# Mutating a nanobody against L-rhamnose mutarotase

The target was L-rhamnose mutarotase from Actinomycetota: MERMCFKFEIHSGTEEVYERAHNEIWPEFAEAILEVGYRNYSLFRRGTEIICYCECIPDIATAQTKMKENYSHLVERWNKEMEPLITKMTDNEGNLFTYDLIWHLNVDAEKL

The starting nanobody, numbered sequentially along its chain, was: QVQLVESGGGLVQAGDSLRLSCAASGRTFIVQVMGWFRQAPGKERERVASIVTWMDSIDYADSVKGRFTISRDNAKRTLYLQMNTLKPEDTAVYYCAANDQGGVWYWGQGTQVTVSS

Modelled complex:
Amino acid sequence: MERMCFKFEIHSGTEEVYERAHNEIWPEFAEAILEVGYRNYSLFRRGTEIICYCECIPDIATAQTKMKENYSHLVERWNKEMEPLITKMTDNEGNLFTYDLIWHLNVDAEKL
Amino acid sequence: QVQLVESGGGLVQAGDSLRLSCAASGRTFIVQVMGWFRQAPGKERERVASIVTWMDSIDYADSVKGRFTISRDNAKRTLYLQMNTLKPEDTAVYYCAANDQGGVWYWGQGTQVTVSS
Repeated sequence: MERMCFKFEIHSGTEEVYERAHNEIWPEFAEAILEVGYRNYSLFRRGTEIICYCECIPDIATAQTKMKENYSHLVERWNKEMEPLITKMTDNEGNLFTYDLIWHLNVDAEKL
Repeated sequence: QVQLVESGGGLVQAGDSLRLSCAASGRTFIVQVMGWFRQAPGKERERVASIVTWMDSIDYADSVKGRFTISRDNAKRTLYLQMNTLKPEDTAVYYCAANDQGGVWYWGQGTQVTVSS
């Protein structure tokens, strides 16, 4: 399992639209997200800043690849809904605003 | 790893259009961002346009907005840059680049674009 954390910006004035789109997420899109291996997919907002956290089973590359290969039609439809809302995904040099996992408190299997 | 090969550069006149292509090969499934960068003589390399591959989020440098269009063809593993209304200040070596999940950048060899007045 791998953990992913990154941020992006939405347009000022689109906060409620963005939040509603996720609260009313298409059931088939939510099922696809889970089927490809995303877990605990979470969005946090402060002003126009969105932080995304999720967990990927078995890893990020596998989940993202499955999503692209098996559900490209859903991804394309969703991205068209999101495009007018999202303003900035990368810095001026093209780097995603990703966060390194620097620490995680493991619950050891020894407790079972 | 990812290999990138640019093509489509050349000498054109101000006001002309040019289309650059970038063929990607290797472990392209690890790529999260693809883009075009350029470097003019005596200047630092700058981003021209980029796309987040899993979200199709596009960013342009202010100097090219409305004139340049980035696009891609996933079936052909090809990234494009359509450059319209070219200006002498667009003269540079243009590089295709890709960023992987670990933040590592892969670069093409570059293709020269020269815009004469």

All structures and outcomes described here were predicted computationally, and none was measured.

## Trial 1: Q32->E

The binder's Q32, in CDR1, rested against target L96. With glutamate there, predicted affinity decreased. No reliable pose emerged, but a negative charge may have been unwelcome beside the nonpolar leucine.

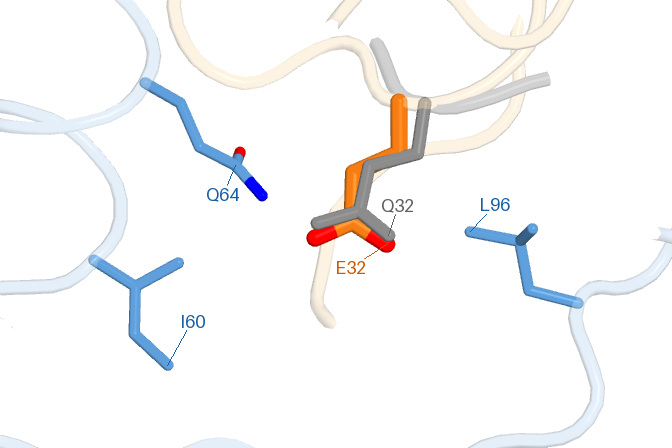
Q32->E, with the old side chain gray, the new one orange, and target I60, Q64 and L96 blue. Each close-up shows one of several predicted models, with close polar atoms joined by dashes; the text follows the consensus of the predictions, so the two can differ.

## Trial 2: M55->L

In CDR2, M55 touched target M89, and its backbone hydrogen-bonded to target N79. The leucine variant ranked far lower and could not be placed with confidence. Perhaps a branched side chain fitted less easily than flexible methionine.

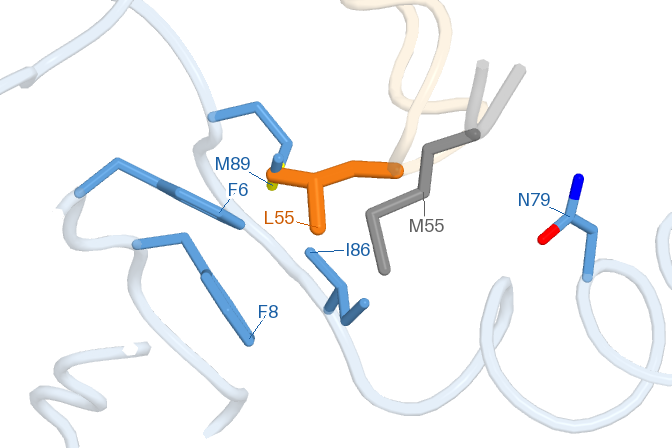
M55->L overlaid on the earlier pose, with target F8, N79 and M89.

## Trial 3: Q101->F

Q101 in CDR3 lay against target A61. Phenylalanine increased predicted affinity, and this design became the baseline. The ring reached target M4, F6, I60 and T98, probably burying a largely hydrophobic patch. Elsewhere, binder Q32 gained a hydrogen bond to target Q64, while binder D59 lost one to target T90.

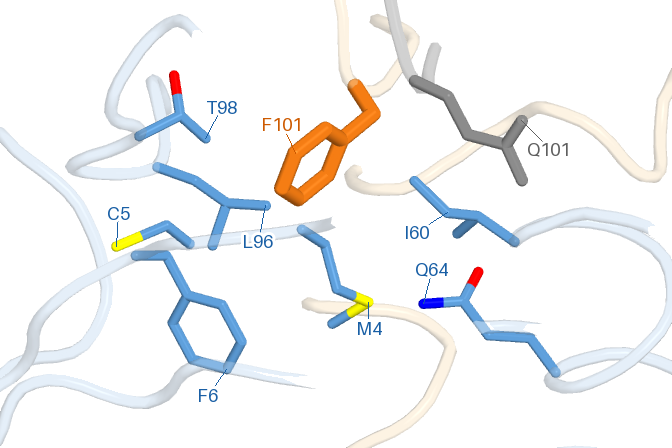
Q101->F among target M4, F6, I60 and T98.

## Trial 4: N99->R

CDR3 residue N99 hydrogen-bonded to the backbone of target G94. Arginine made a poorer predicted binder. It bonded to target N95 instead, and its bulk may have disturbed its neighbors: although some contacts formed, binder W54 left target M89, and binder Q32 and R47 lost bonds to target Q64 and N92, respectively.

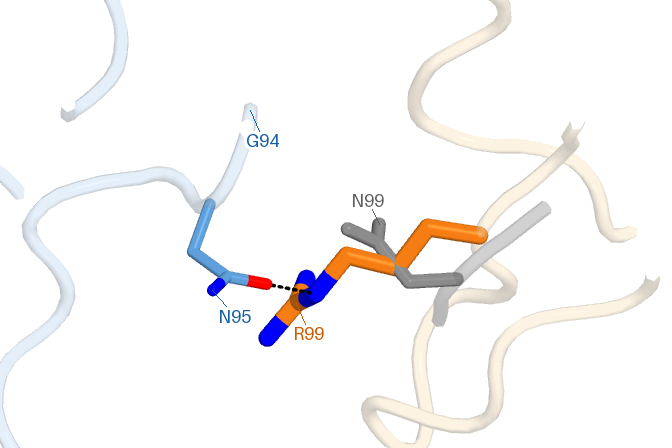
N99->R beside target G94 and N95.

## Trial 5: F101->N

The baseline's F101 covered target M4, F6, I60 and T98. Predicted affinity decreased sharply with asparagine. The pose was uncertain, but the result fitted the idea that this patch preferred a large nonpolar group to an amide.

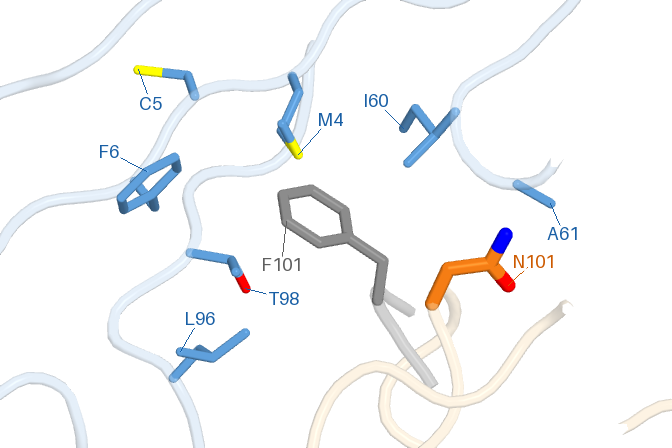
F101->N with target M4, F6, I60 and T98.

## Trial 6: I30->Y

I30 in CDR1 only grazed target A61. The tyrosine variant ranked lower. Its ring sat more fully against A61, binder F29 reached target T65, and binder D59 regained its bond to target T90, so the contacts did not explain the decline.

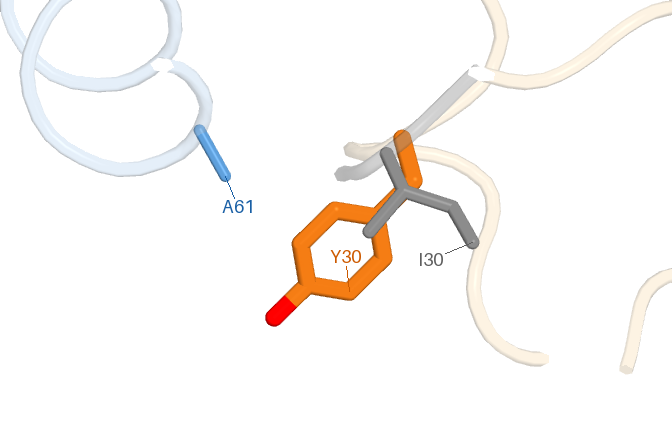
I30->Y next to target A61.

## Trial 7: V52->D

V52 in CDR2 nestled against target M89 and L96. Aspartate was expected to hurt greatly. No dependable pose resulted, though burying a charge against these hydrophobic residues would probably be costly.

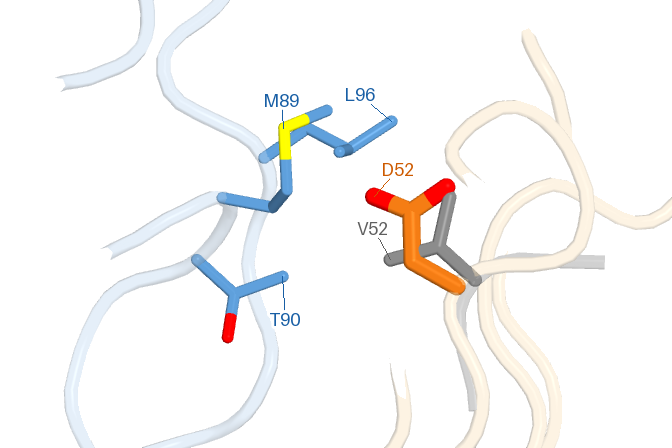
V52->D superimposed on the earlier pose, with target M89, T90 and L96.

## Trial 8: Q32->L

In the baseline, CDR1's Q32 touched target L96 and hydrogen-bonded to target Q64. Leucine was far inferior by the score, and its placement was unresolved. Since glutamate had also fallen short, the site may have needed a neutral, polar side chain.

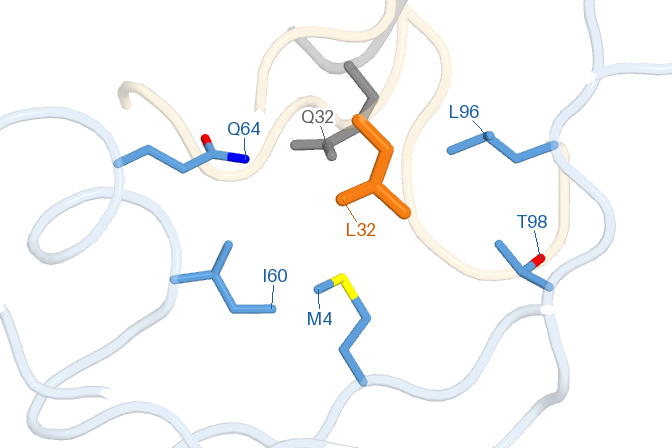
Q32->L near target I60, Q64 and L96.

## Trial 9: W105->N

CDR3's W105 lay over target G94 and hydrogen-bonded to target N95. The asparagine variant was a much poorer predicted binder, with no trustworthy pose. Asparagine can form hydrogen bonds, but it probably could not replace the broad ring against this target loop.

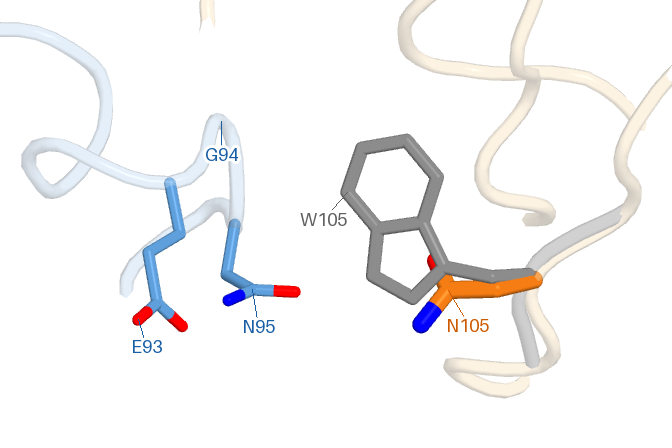
W105->N mapped onto the earlier pose, with target E93, G94 and N95.

## Trial 10: W54->F and N99->Q

W54 in CDR2 contacted target F6 and M89, while N99 in CDR3 bonded to the backbone of target G94. Together the mutations increased predicted affinity, and both entered the baseline.

Binder F54 met target M4, F6 and L96, and its backbone bonded to target N79. Binder Q99 bonded to target N95. The bond from binder D59 to target T90 returned, while that from binder Q32 to target Q64 was among the contacts lost. The smaller ring may have fitted the hydrophobic surface better, but neither mutation was tested alone.

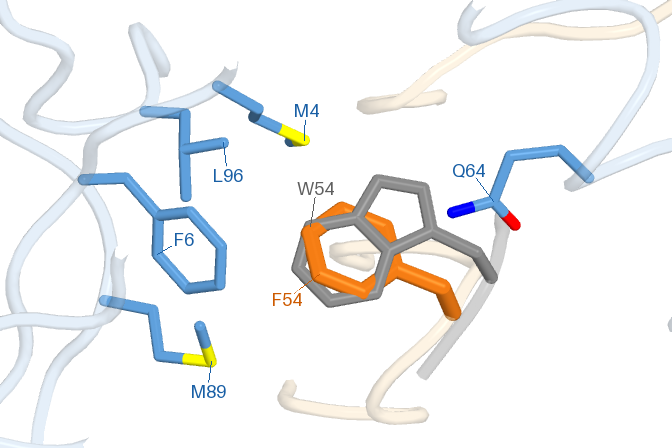
W54->F with target M4, F6, M89 and L96.

## Trial 11: D56->E

D56 in CDR2 hydrogen-bonded to target N79. Lengthening it to glutamate decreased predicted affinity substantially. The new side chain still touched N79 but lost the bond, suggesting that the extra carbon put the carboxylate out of position.

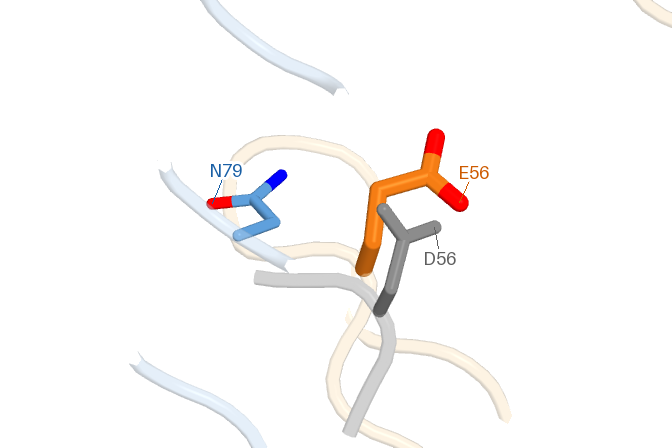
D56->E beside target N79.

## Trial 12: S50->I and F101->Y

S50 in CDR2 brushed target T90 and G94, and F101 in CDR3 now contacted target M4, I60 and Q64. The double mutant ranked far lower. Tyrosine kept the ring's partners, while isoleucine pressed against target T90, which lost its hydrogen bonds to binder R47 and D59. Crowding there was a plausible cause, although the tyrosine's hydroxyl could also have contributed.

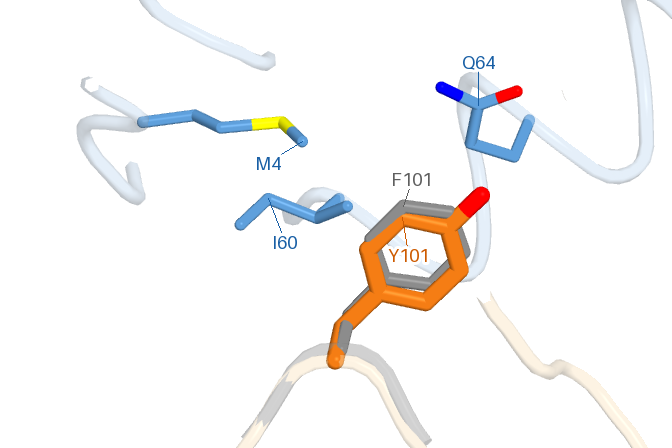
F101->Y with target M4, I60 and Q64.

## Trial 13: I30->Q

By now, CDR1's I30 leaned on target T65. Glutamine left predicted affinity essentially unchanged, so the baseline kept isoleucine. The new side chain touched target A61, binder F29 reached T65, and binder F101 traded target M4 for A61. These exchanges may have canceled out.

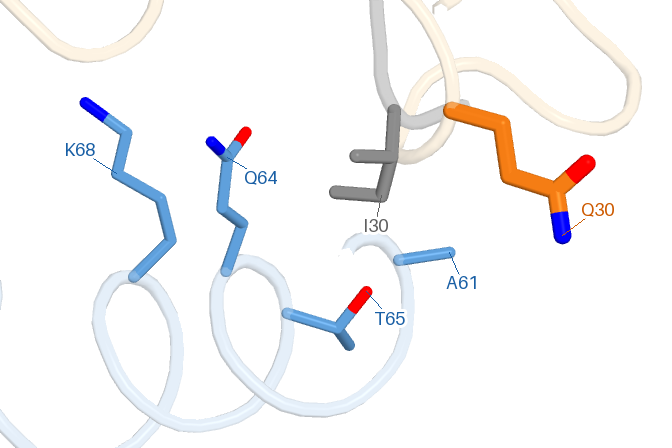
I30->Q near target A61, Q64, T65 and K68.

## Trial 14: D59->Y

D59 in CDR2 formed a hydrogen bond with target T90. By the score, tyrosine was markedly inferior. Its contacts could not be established, but the bulky ring or the loss of negative charge may have been responsible.

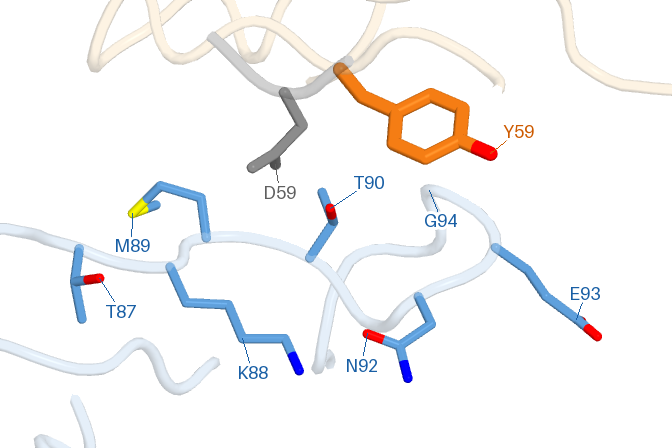
D59->Y alongside target K88, M89 and T90.

## Trial 15: M55->E and S57->G

CDR2 residues M55 and S57 both touched target M89. This pair of mutations was expected to hurt badly and gave no credible pose. Adding charge beside a hydrophobic residue, loosening the loop with glycine, or both could have been the cause.

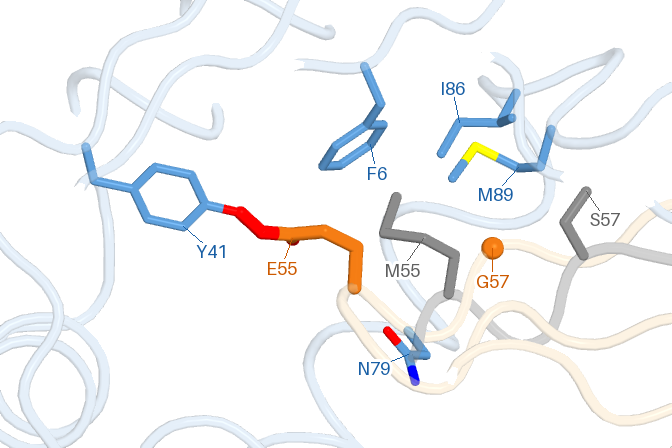
M55->E and S57->G with target F6, N79, I86 and M89.

## Trial 16: I30->T and W105->F

I30 in CDR1 contacted target T65, while W105 in CDR3 covered target G94 and N95 and hydrogen-bonded to the latter. Predicted affinity decreased steeply, and the binding arrangement was unclear. Phenylalanine lacks tryptophan's ring NH and some of its area, which may have mattered, but threonine's effect could not be separated.

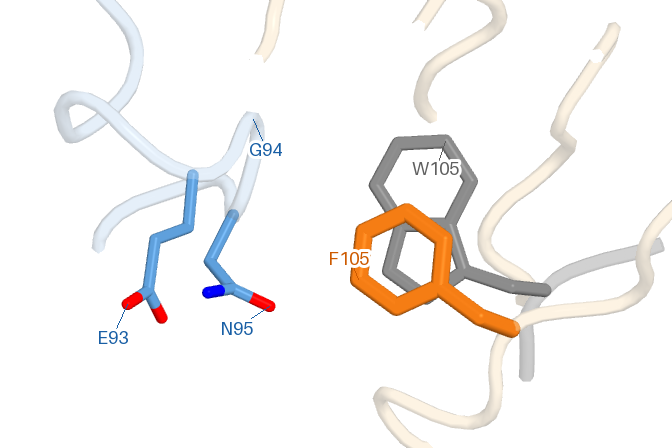
W105->F beside target E93, G94 and N95.

## Trial 17: V52->I

CDR2's V52 still sat against target M89 and L96. Isoleucine produced a far poorer predicted binder that could not be reliably positioned. With aspartate also disfavored, the site appeared to demand both nonpolar character and a compact shape.

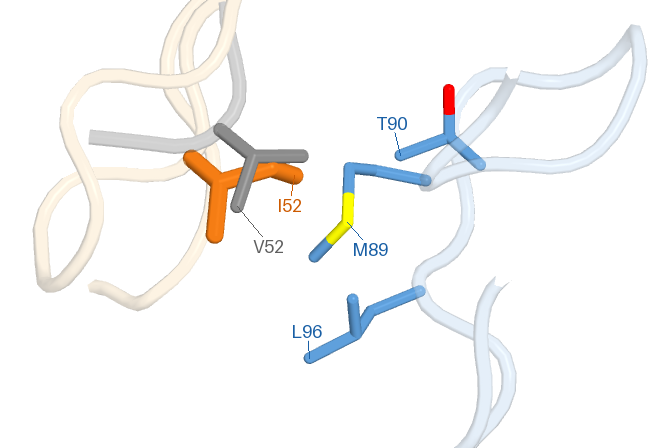
V52->I with target M89, T90 and L96.

## Trial 18: D59->E

The baseline's D59 hydrogen-bonded to target T90 from CDR2. The glutamate variant ranked higher and was kept. It retained that bond, added bonds to the backbone of target M89 and T90, and formed a salt bridge with target K88. The longer side chain probably brought the same charge within reach of more partners.

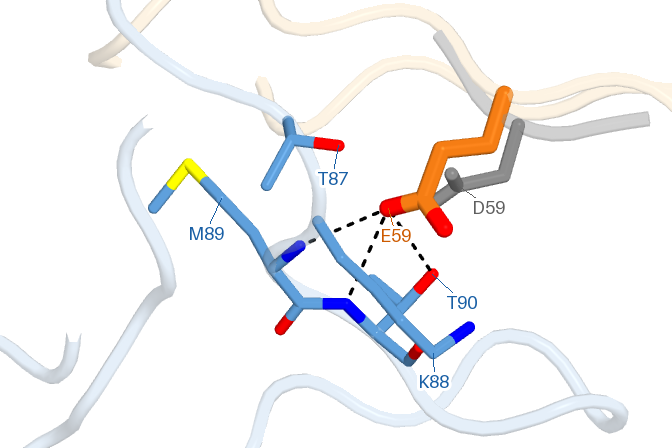
D59->E alongside target K88, M89 and T90.

## The final design

The best design carried W54->F, D59->E, N99->Q and Q101->F, and ranked far higher than the starting nanobody.

Its sequence was: QVQLVESGGGLVQAGDSLRLSCAASGRTFIVQVMGWFRQAPGKERERVASIVTFMDSIEYADSVKGRFTISRDNAKRTLYLQMNTLKPEDTAVYYCAAQDFGGVWYWGQGTQVTVSS

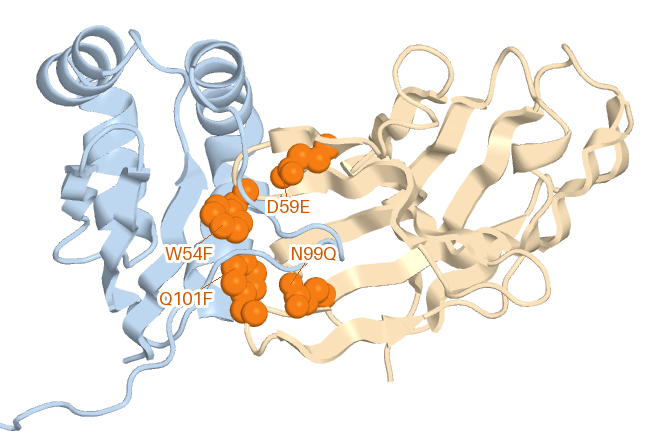
The final complex, with the target pale blue, the binder pale orange and the mutated side chains as orange spheres.

## What this target wanted from a binder

The predictions favored hydrophobic cover for target M4, F6, I60, M89 and L96. On the binder, that meant phenylalanine at 101, compact valine at 52 and flexible methionine at 55. Binder F54 and Q99 were favored as a pair.

The preferred polar contacts depended on reach. Glutamate suited binder position 59, facing target K88 and T90, whereas the shorter aspartate suited position 56, facing target N79. The predictions also favored keeping the binder's neutral Q32, and its W105 against target G94 and N95.

They disfavored charge or extra bulk at binder position 52, small amides at 101 or 105, tyrosine at 30 or 59, and possibly crowding near target T90. Position 30 tolerated glutamine, but even conservative mutations at 52, 55 and 56 greatly decreased predicted affinity.